# A nanobody against a bacterial acylphosphatase

## How the starting design sat

We began with a nanobody modelled against a bacterial acylphosphatase, sitting on a patch of helices and the loops beside them. All the structures and binding effects here were model predictions, and experiments might tell a different story.

The target: MSRIMARVSGIVQGVGFRYFVIRKATAYGLRGYVRNCFDGDVEVEAEGDKLMLEQLIEDLGRGPICAKVKNVETEWFDDEKGYRTFTLET

The starting nanobody: QVQLVESGGGLVQAGGSLRLSCAASGSIENVNLWGWYRQAPGKQRELVAAIINGGRKLYADSVKGRFTLSRDNAKNTVYLQMNSLKPEDTAVYYCNVRASGSYWGQGTQVTVSS

Modelled complex:
Amino acid sequence: MSRIMARVSGIVQGVGFRYFVIRKATAYGLRGYVRNCFDGDVEVEAEGDKLMLEQLIEDLGRGPICAKVKNVETEWFDDEKGYRTFTLET
Amino acid sequence: QVQLVESGGGLVQAGGSLRLSCAASGSIENVNLWGWYRQAPGKQRELVAAIINGGRKLYADSVKGRFTLSRDNAKNTVYLQMNSLKPEDTAVYYCNVRASGSYWGQGTQVTVSS
Repeated sequence: MSRIMARVSGIVQGVGFRYFVIRKATAYGLRGYVRNCFDGDVEVEAEGDKLMLEQLIEDLGRGPICAKVKNVETEWFDDEKGYRTFTLET
Repeated sequence: QVQLVESGGGLVQAGGSLRLSCAASGSIENVNLWGWYRQAPGKQRELVAAIINGGRKLYADSVKGRFTLSRDNAKNTVYLQMNSLKPEDTAVYYCNVRASGSYWGQGTQVTVSS
């Protein structure tokens, strides 16, 4: 059981990034959220299988076709917060 | 609905091999993940190996180089070739498909004696 907090920078808002993340996370059976930050970054918190979290981080580095990802800063945790689904936050 | 039937488990000595099969009945469309979990007594279920959308194969670090995942589309079946088995591989192995829903098999016991 693992959890990550990721901060994605670059051209990542207004390019379908949050919906890209929801689709990937849901497909991998991960739980958590994605939201836009004031500074133009995207924040992702996800929990579940470590192998699937590693794959999600790789996907975050690509993003959807219109995104230009500069950096994905990730912190790992050994616990879960107990999210039931993966949601879009405002 | 998808039904999954696992087979190929059993008792084997350390260093031995087993091949697990997961046959799906019914139509499988838009598969996001097809793979194997395992659960040892008193432990949480863990993902061992999976084929994800696009055909990429993922393996847990504990099994890399020893286990090989393959898919036969004609037979609607996924195989897990398990080589160089260790006592710590002892668990019930569950097949899982994630598509429009999440489907699980009943599990097959793998026991590795020292």

Residues are numbered sequentially along each chain, without an antibody numbering scheme. In the nanobody's CDR1, Asn32 rested on the target's Ala27 and Leu33 on its Met52. From the framework, Tyr37 hydrogen-bonded to the target's Asp49, while Leu47 lay across Asp49, Leu51 and Met52. In CDR2, Ile52 met the target's Gln55, Leu58 covered its Leu51 and Gln55, and Arg56 formed a salt bridge with its Glu58. From CDR3, Arg98 leaned on the target's Gly29.

Each candidate carried one or two substitutions in the nanobody and was compared with the parent, the best design up to that point.

## CDR2 and the CDR3 contact

The first candidate was Y59Q, and its predicted consequence for complex formation was a large loss. The nanobody's Tyr59 had only grazed the target's Leu51, yet with glutamine there, no reliable complex emerged. So faint a contact hardly explained the result. Perhaps the ring supported the nanobody's own structure.

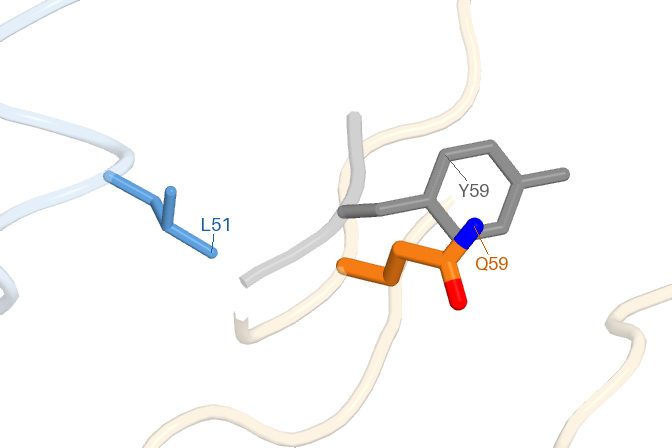
Y59Q near the target's Leu51, with the old side chain in gray, the new one in orange and the target in blue. The close-ups each come from a single predicted structure, whose polar contacts are dashed; the text follows the consensus of the predictions, so the two can differ.

With R98H, predicted affinity went down sharply. The nanobody's Arg98 had rested against the target's Gly29, and the histidine version could not be placed with confidence. Histidine is shorter, stiffer and mostly uncharged, so it may have been a poor stand-in for a long, positive side chain.

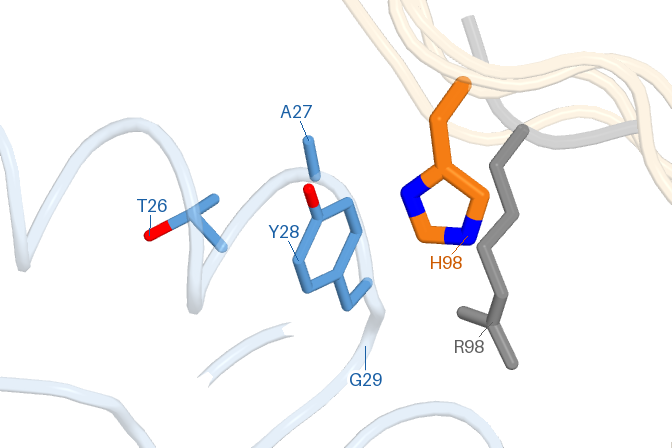
R98H beside the target's Thr26, Ala27, Tyr28 and Gly29.

The effect of G54S with R98K, judged against the parent, was a predicted improvement. The nanobody's position 54 made no lasting contact as glycine or serine. Its Lys98 kept the contact with the target's Gly29 and added Tyr28, as a slim, flexible chain might. That made lysine the likelier contributor, though the pair could not be separated. Both were carried forward.

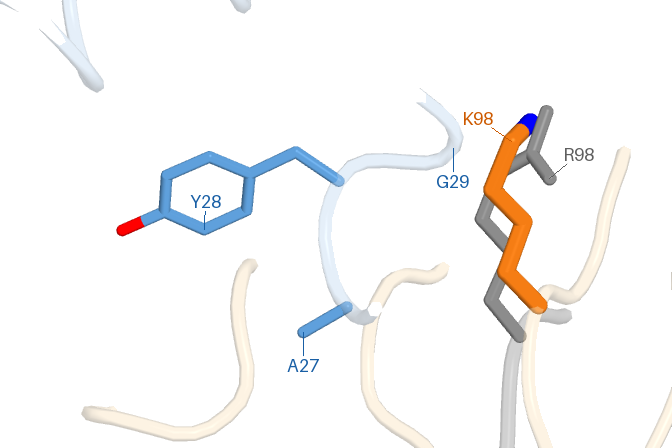
R98K with the target's Ala27, Tyr28 and Gly29.

Y59F appeared to have essentially no effect on modelled binding. The nanobody's Phe59 brushed the target's Leu51 just as tyrosine had. Set beside the glutamine result, this suggested that the ring mattered and the hydroxyl was dispensable. The parent kept its tyrosine.

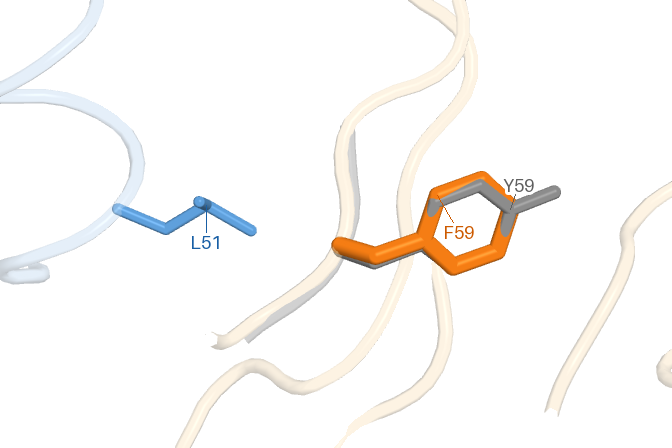
Y59F near the target's Leu51.

R56K was predicted to be favorable for binding. The nanobody's Arg56 had paired with the target's Glu58, but had also sat close to the target's Arg62, another positive charge. Lys56 kept the salt bridge, no longer crowded Arg62, and gained a hydrogen bond to the target's Gln55. These changes apparently outweighed a lost contact between the nanobody's Ile52 and the target's Met52. This candidate became the parent.

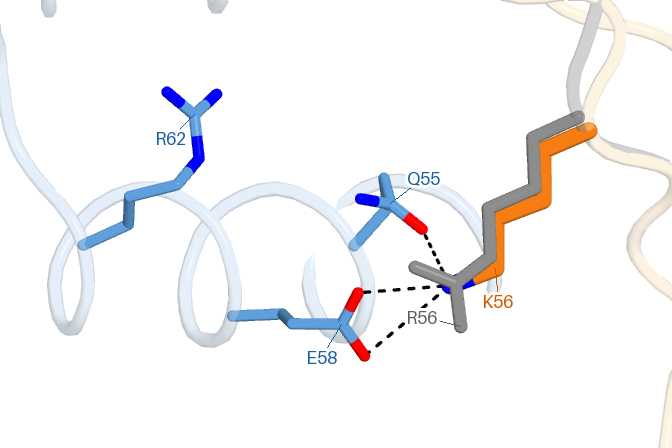
R56K among the target's Gln55, Glu58 and Arg62.

## CDR1 and CDR2 along the helices

The predicted outcome of N32F with L58I was a large loss of binding. In the parent, Asn32 touched the target's Ala27, and Leu58 spread over its Leu51, Met52 and Gln55. The candidate had no dependable binding arrangement. A bulky ring at 32 could have crowded the helix, or isoleucine's earlier branch could have spoiled the fit at 58; we could not tell which.

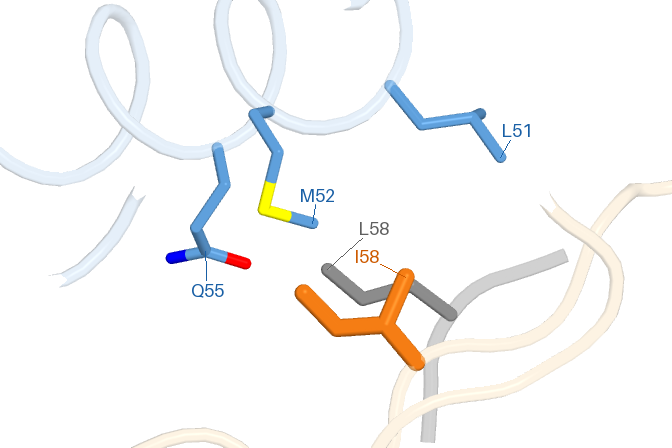
L58I with the target's Leu51, Met52 and Gln55.

For N32I with L33F, the computed consequence for the complex was a severe loss. The nanobody's Asn32 and Leu33 had met the target's Ala27 and Met52, respectively, and replacing both left the binding position uncertain. One substitution removed a polar amide and the other added a rigid ring, and either might have disturbed CDR1.

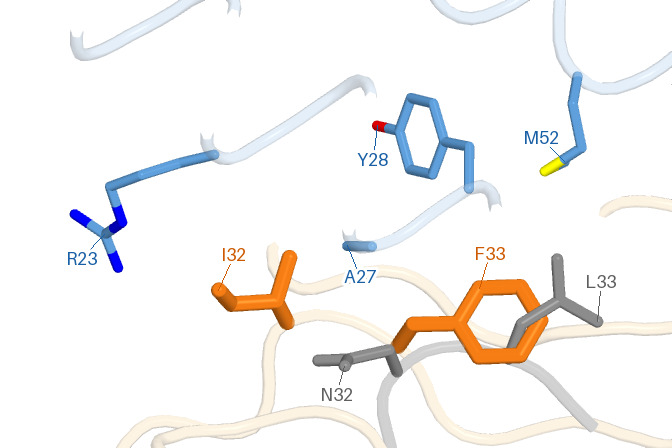
L33F and N32I near the target's Arg23, Ala27, Tyr28 and Met52.

Predicted affinity for the K56T candidate went down. The nanobody's Lys56 had engaged both Gln55 and Glu58 on the target, whereas threonine made only a glancing contact with Gln55. Short and neutral, it could not form the salt bridge, which suggested that this position needed reach and positive charge.

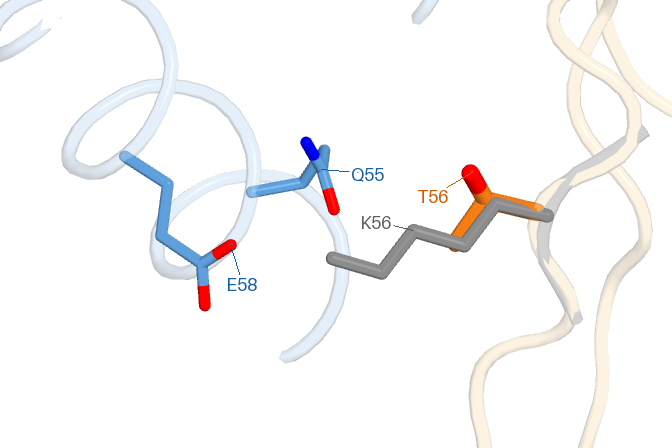
K56T with the target's Gln55 and Glu58.

Judged against the parent, I52F with K56L brought a large reduction in predicted binding. The nanobody's Ile52 had nestled against the target's Tyr28 and Gln55, while Lys56 had supplied its hydrogen bond and salt bridge. No convincing complex was found for the candidate. Leucine could make neither polar interaction, and phenylalanine may have been too large, but their shares were unknown.

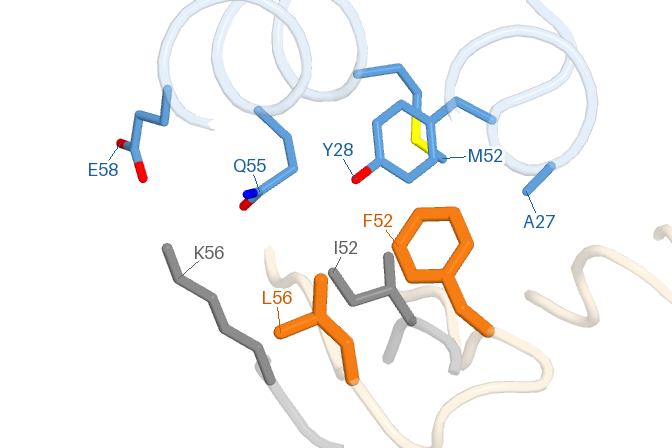
I52F and K56L with the target's Ala27, Tyr28, Met52, Gln55 and Glu58.

## Around the rim of the interface

Y59R with K98R appeared to impair binding in the model. The nanobody's Arg59 skimmed the target's Leu51, much as tyrosine had. Returning to arginine at 98 kept the target's Gly29 but gave up Tyr28. That fitted a preference for lysine, although the ring at 59 had been removed too and could equally have been responsible.

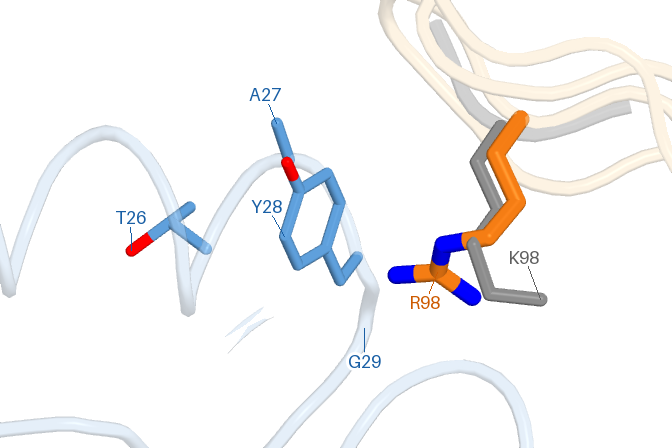
K98R beside the target's Thr26, Ala27, Tyr28 and Gly29.

N32D was predicted to be strongly unfavorable. The nanobody's Asp32 retained asparagine's contact with the target's Ala27 and even added a salt bridge to its Arg23, so the contacts did not account for the loss. Stripping water from a charged group can cost more than an ion pair returns, and that may have happened here.

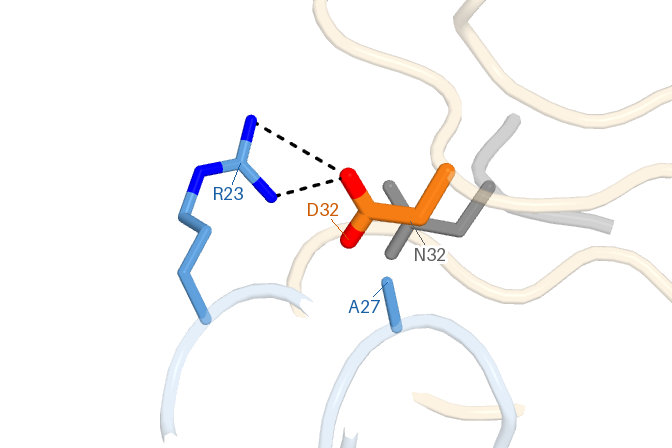
N32D with the target's Arg23 and Ala27.

The outcome of K57P was no real change in predicted binding. Neither lysine nor proline at the nanobody's position 57 stayed in touch with the target. Although it lay between two contact residues, it apparently tolerated both the lost charge and a stiffer backbone. The parent was retained.

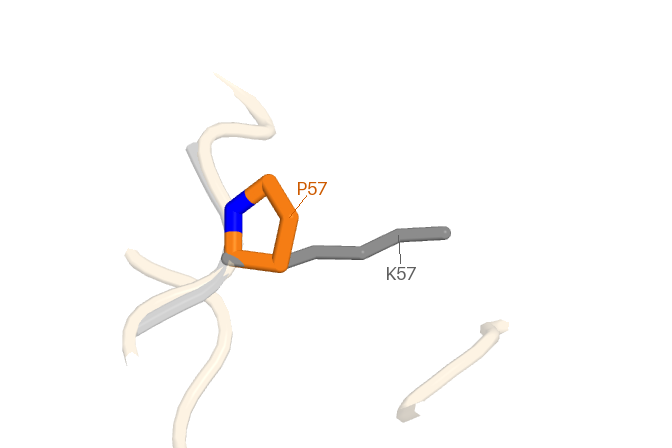
K57P, with no target residue close enough to be drawn.

For K98M, the expected consequence for complex formation was a large loss. The nanobody's Met98 still reached the target's Gly29 but no longer met Tyr28. Methionine is about as long and flexible as lysine, so a slender shape was apparently not enough. The positive charge may have mattered as well, though no salt bridge was seen there.

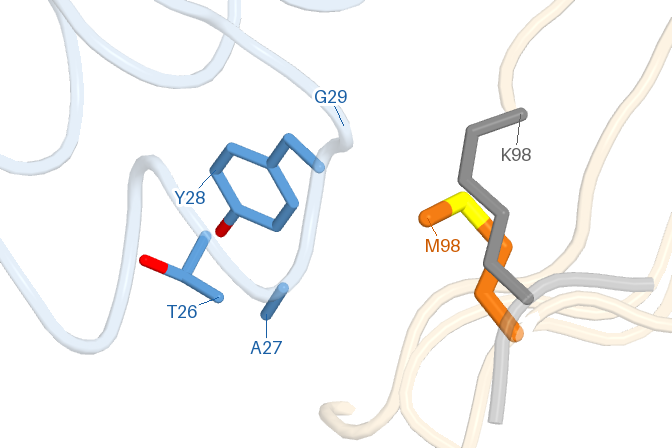
K98M beside the target's Thr26, Ala27, Tyr28 and Gly29.

## CDR1 and CDR2 around the target's Met52

With L33D, predicted affinity fell steeply. The nanobody's Leu33 had made a hydrophobic contact with the target's Met52, and with aspartate the model could not settle on a complex. A carboxylate against methionine would lose water without gaining a partner, which probably made it a poor match.

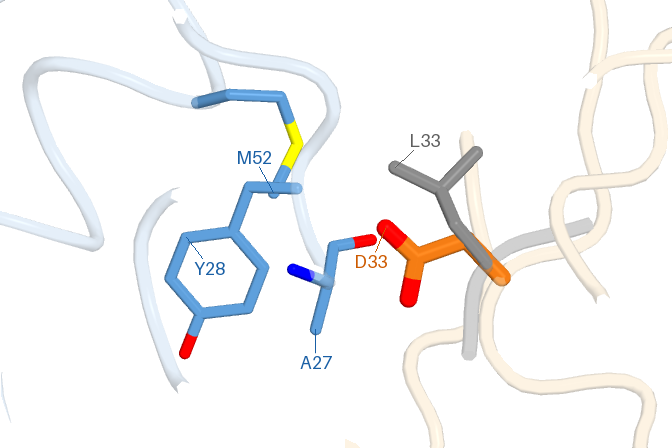
L33D, laid onto the earlier design's pose, near the target's Ala27, Tyr28 and Met52.

The effect of N32D with N53S, relative to the parent, was a reduction in predicted binding. The nanobody's Asp32 lay against the target's Ala27 and Arg23, again forming the salt bridge. Ser53 hydrogen-bonded to the target's Lys24, where asparagine had made no regular contact. The nanobody also gained a backbone hydrogen bond between its Asn30 and the target's Arg23, and a contact from its Lys98 to Ala27.

However, its Leu33 left the target's Met52, and its Tyr37 lost Asp49 altogether. The binder seemed to have shifted, trading established contacts for new ones. Serine apparently softened the loss seen with N32D alone without reversing it.

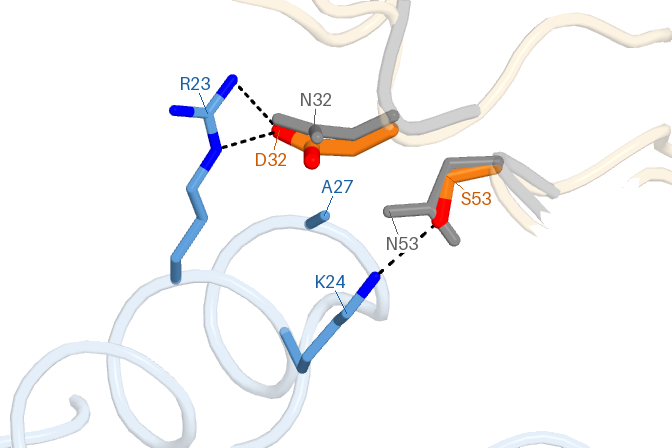
N32D and N53S with the target's Arg23, Lys24 and Ala27, the old binder laid onto the new pose.

Y59R, this time alone, appeared to weaken modelled binding. The nanobody's position 59 still had only a marginal contact with the target's Leu51, so the contacts offered no explanation. The result agreed with a preference for an aromatic ring. It also meant that the earlier loss with Y59R and K98R could not simply be assigned to position 98.

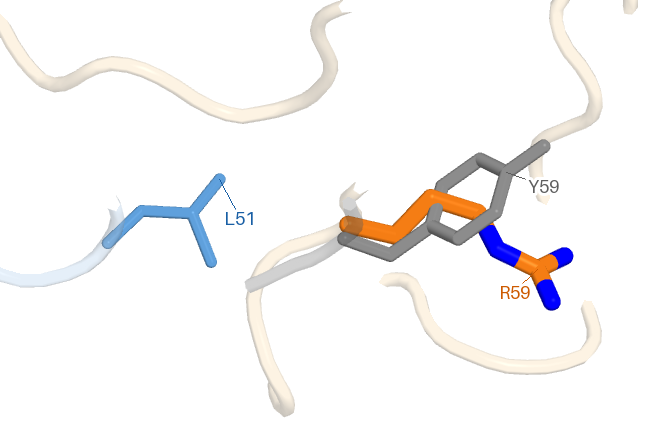
Y59R near the target's Leu51.

L33V was computed to be favorable for binding. The nanobody's Leu33 had touched only the target's Met52, while the smaller valine touched both Met52 and Tyr28. Meanwhile, the nanobody's Ile52 let go of the target's Tyr28, and its Leu58 let go of Met52. A compact hydrophobic side chain may have let CDR1 sit more snugly, making up for those losses. This candidate became the parent.

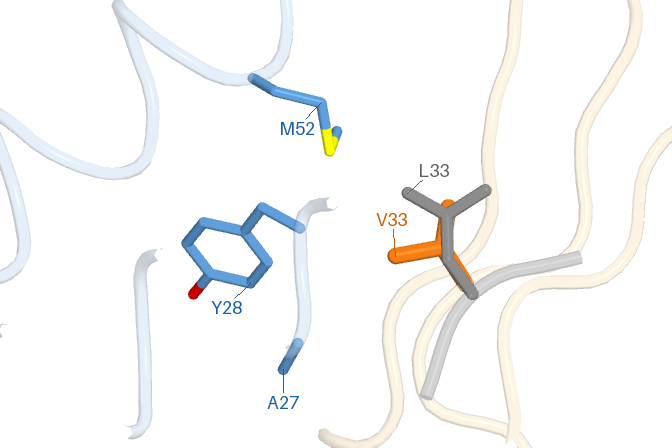
L33V with the target's Ala27, Tyr28 and Met52.

The outcome of A50M was a large predicted loss of binding. The nanobody's Ala50 had scarcely reached the target's Met52, whereas methionine pressed against both Leu51 and Met52. The nanobody's Lys98 also picked up the target's Met52, but its Gln44 lost a hydrogen bond to the backbone of the target's Met1. The added bulk may have wedged the partners out of their preferred alignment, despite the extra contacts.

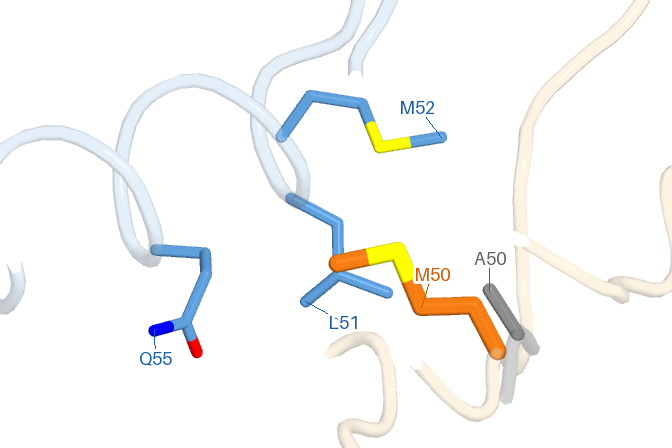
A50M with the target's Leu51, Met52 and Gln55.

For I52M, the modelled consequence for the complex was a loss. The parent's Ile52 had rested on the target's Gln55, while the new methionine went to the target's Tyr28 and Met52 instead. The nanobody's Leu58 also lost its hold on the target's Leu51 and Gln55. The longer, more flexible side chain seemed to have loosened CDR2's seat on the helix.

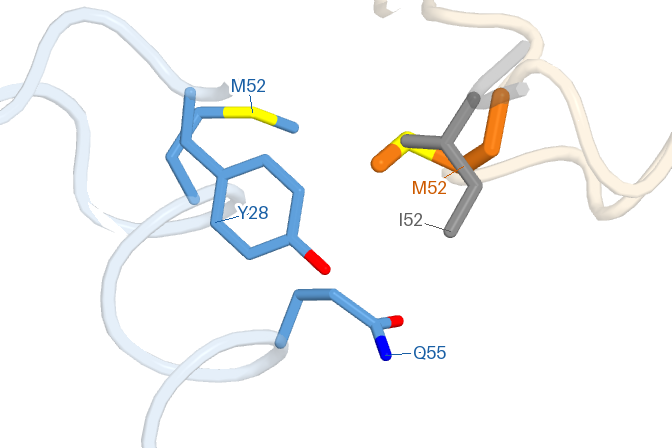
I52M with the target's Tyr28, Met52 and Gln55.

## What this target wants from a binder

The best design overall carried L33V, G54S, R56K and R98K. It was predicted to bind far better than the starting nanobody, with a confidently modelled interface.

Its sequence: QVQLVESGGGLVQAGGSLRLSCAASGSIENVNVWGWYRQAPGKQRELVAAIINSGKKLYADSVKGRFTLSRDNAKNTVYLQMNSLKPEDTAVYYCNVKASGSYWGQGTQVTVSS

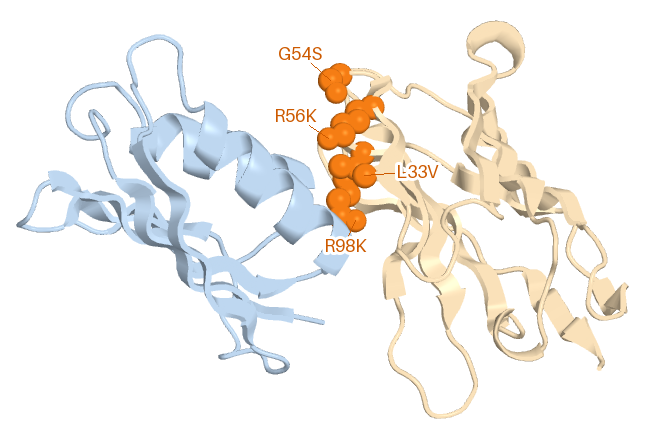
The whole final complex, with the target in pale blue, the binder in pale orange and the side chains that differ from the start as orange spheres.

The predictions favored compact hydrophobic side chains over the target's Tyr28, Leu51, Met52 and Gln55. On the nanobody, that meant valine at 33, isoleucine at 52 and a small alanine at 50, with Leu58 alongside. The framework contributed too: Leu47 covered the target's Asp49, Leu51 and Met52, Tyr37 hydrogen-bonded to Asp49, and Gln44 to the backbone of Met1. Those three framework positions were never varied, so their preferences remained untested.

Around that center, the predictions favored two lysines on the nanobody. Lys56 paired with the target's Glu58 and Gln55 while staying clear of Arg62. Lys98 lay along the target's Tyr28 and Gly29, though its advantage over arginine was never isolated. Neutral asparagine did best at the nanobody's position 32, against the target's Ala27, and an aromatic ring did best at 59 despite making little contact.

The predictions argued against a negative charge at the nanobody's position 32 or 33, methionine at 50 or 52, and neutral replacements for either lysine. On this surface, an extra salt bridge or a larger contact patch did not guarantee better predicted binding, particularly when other contacts were displaced to make it.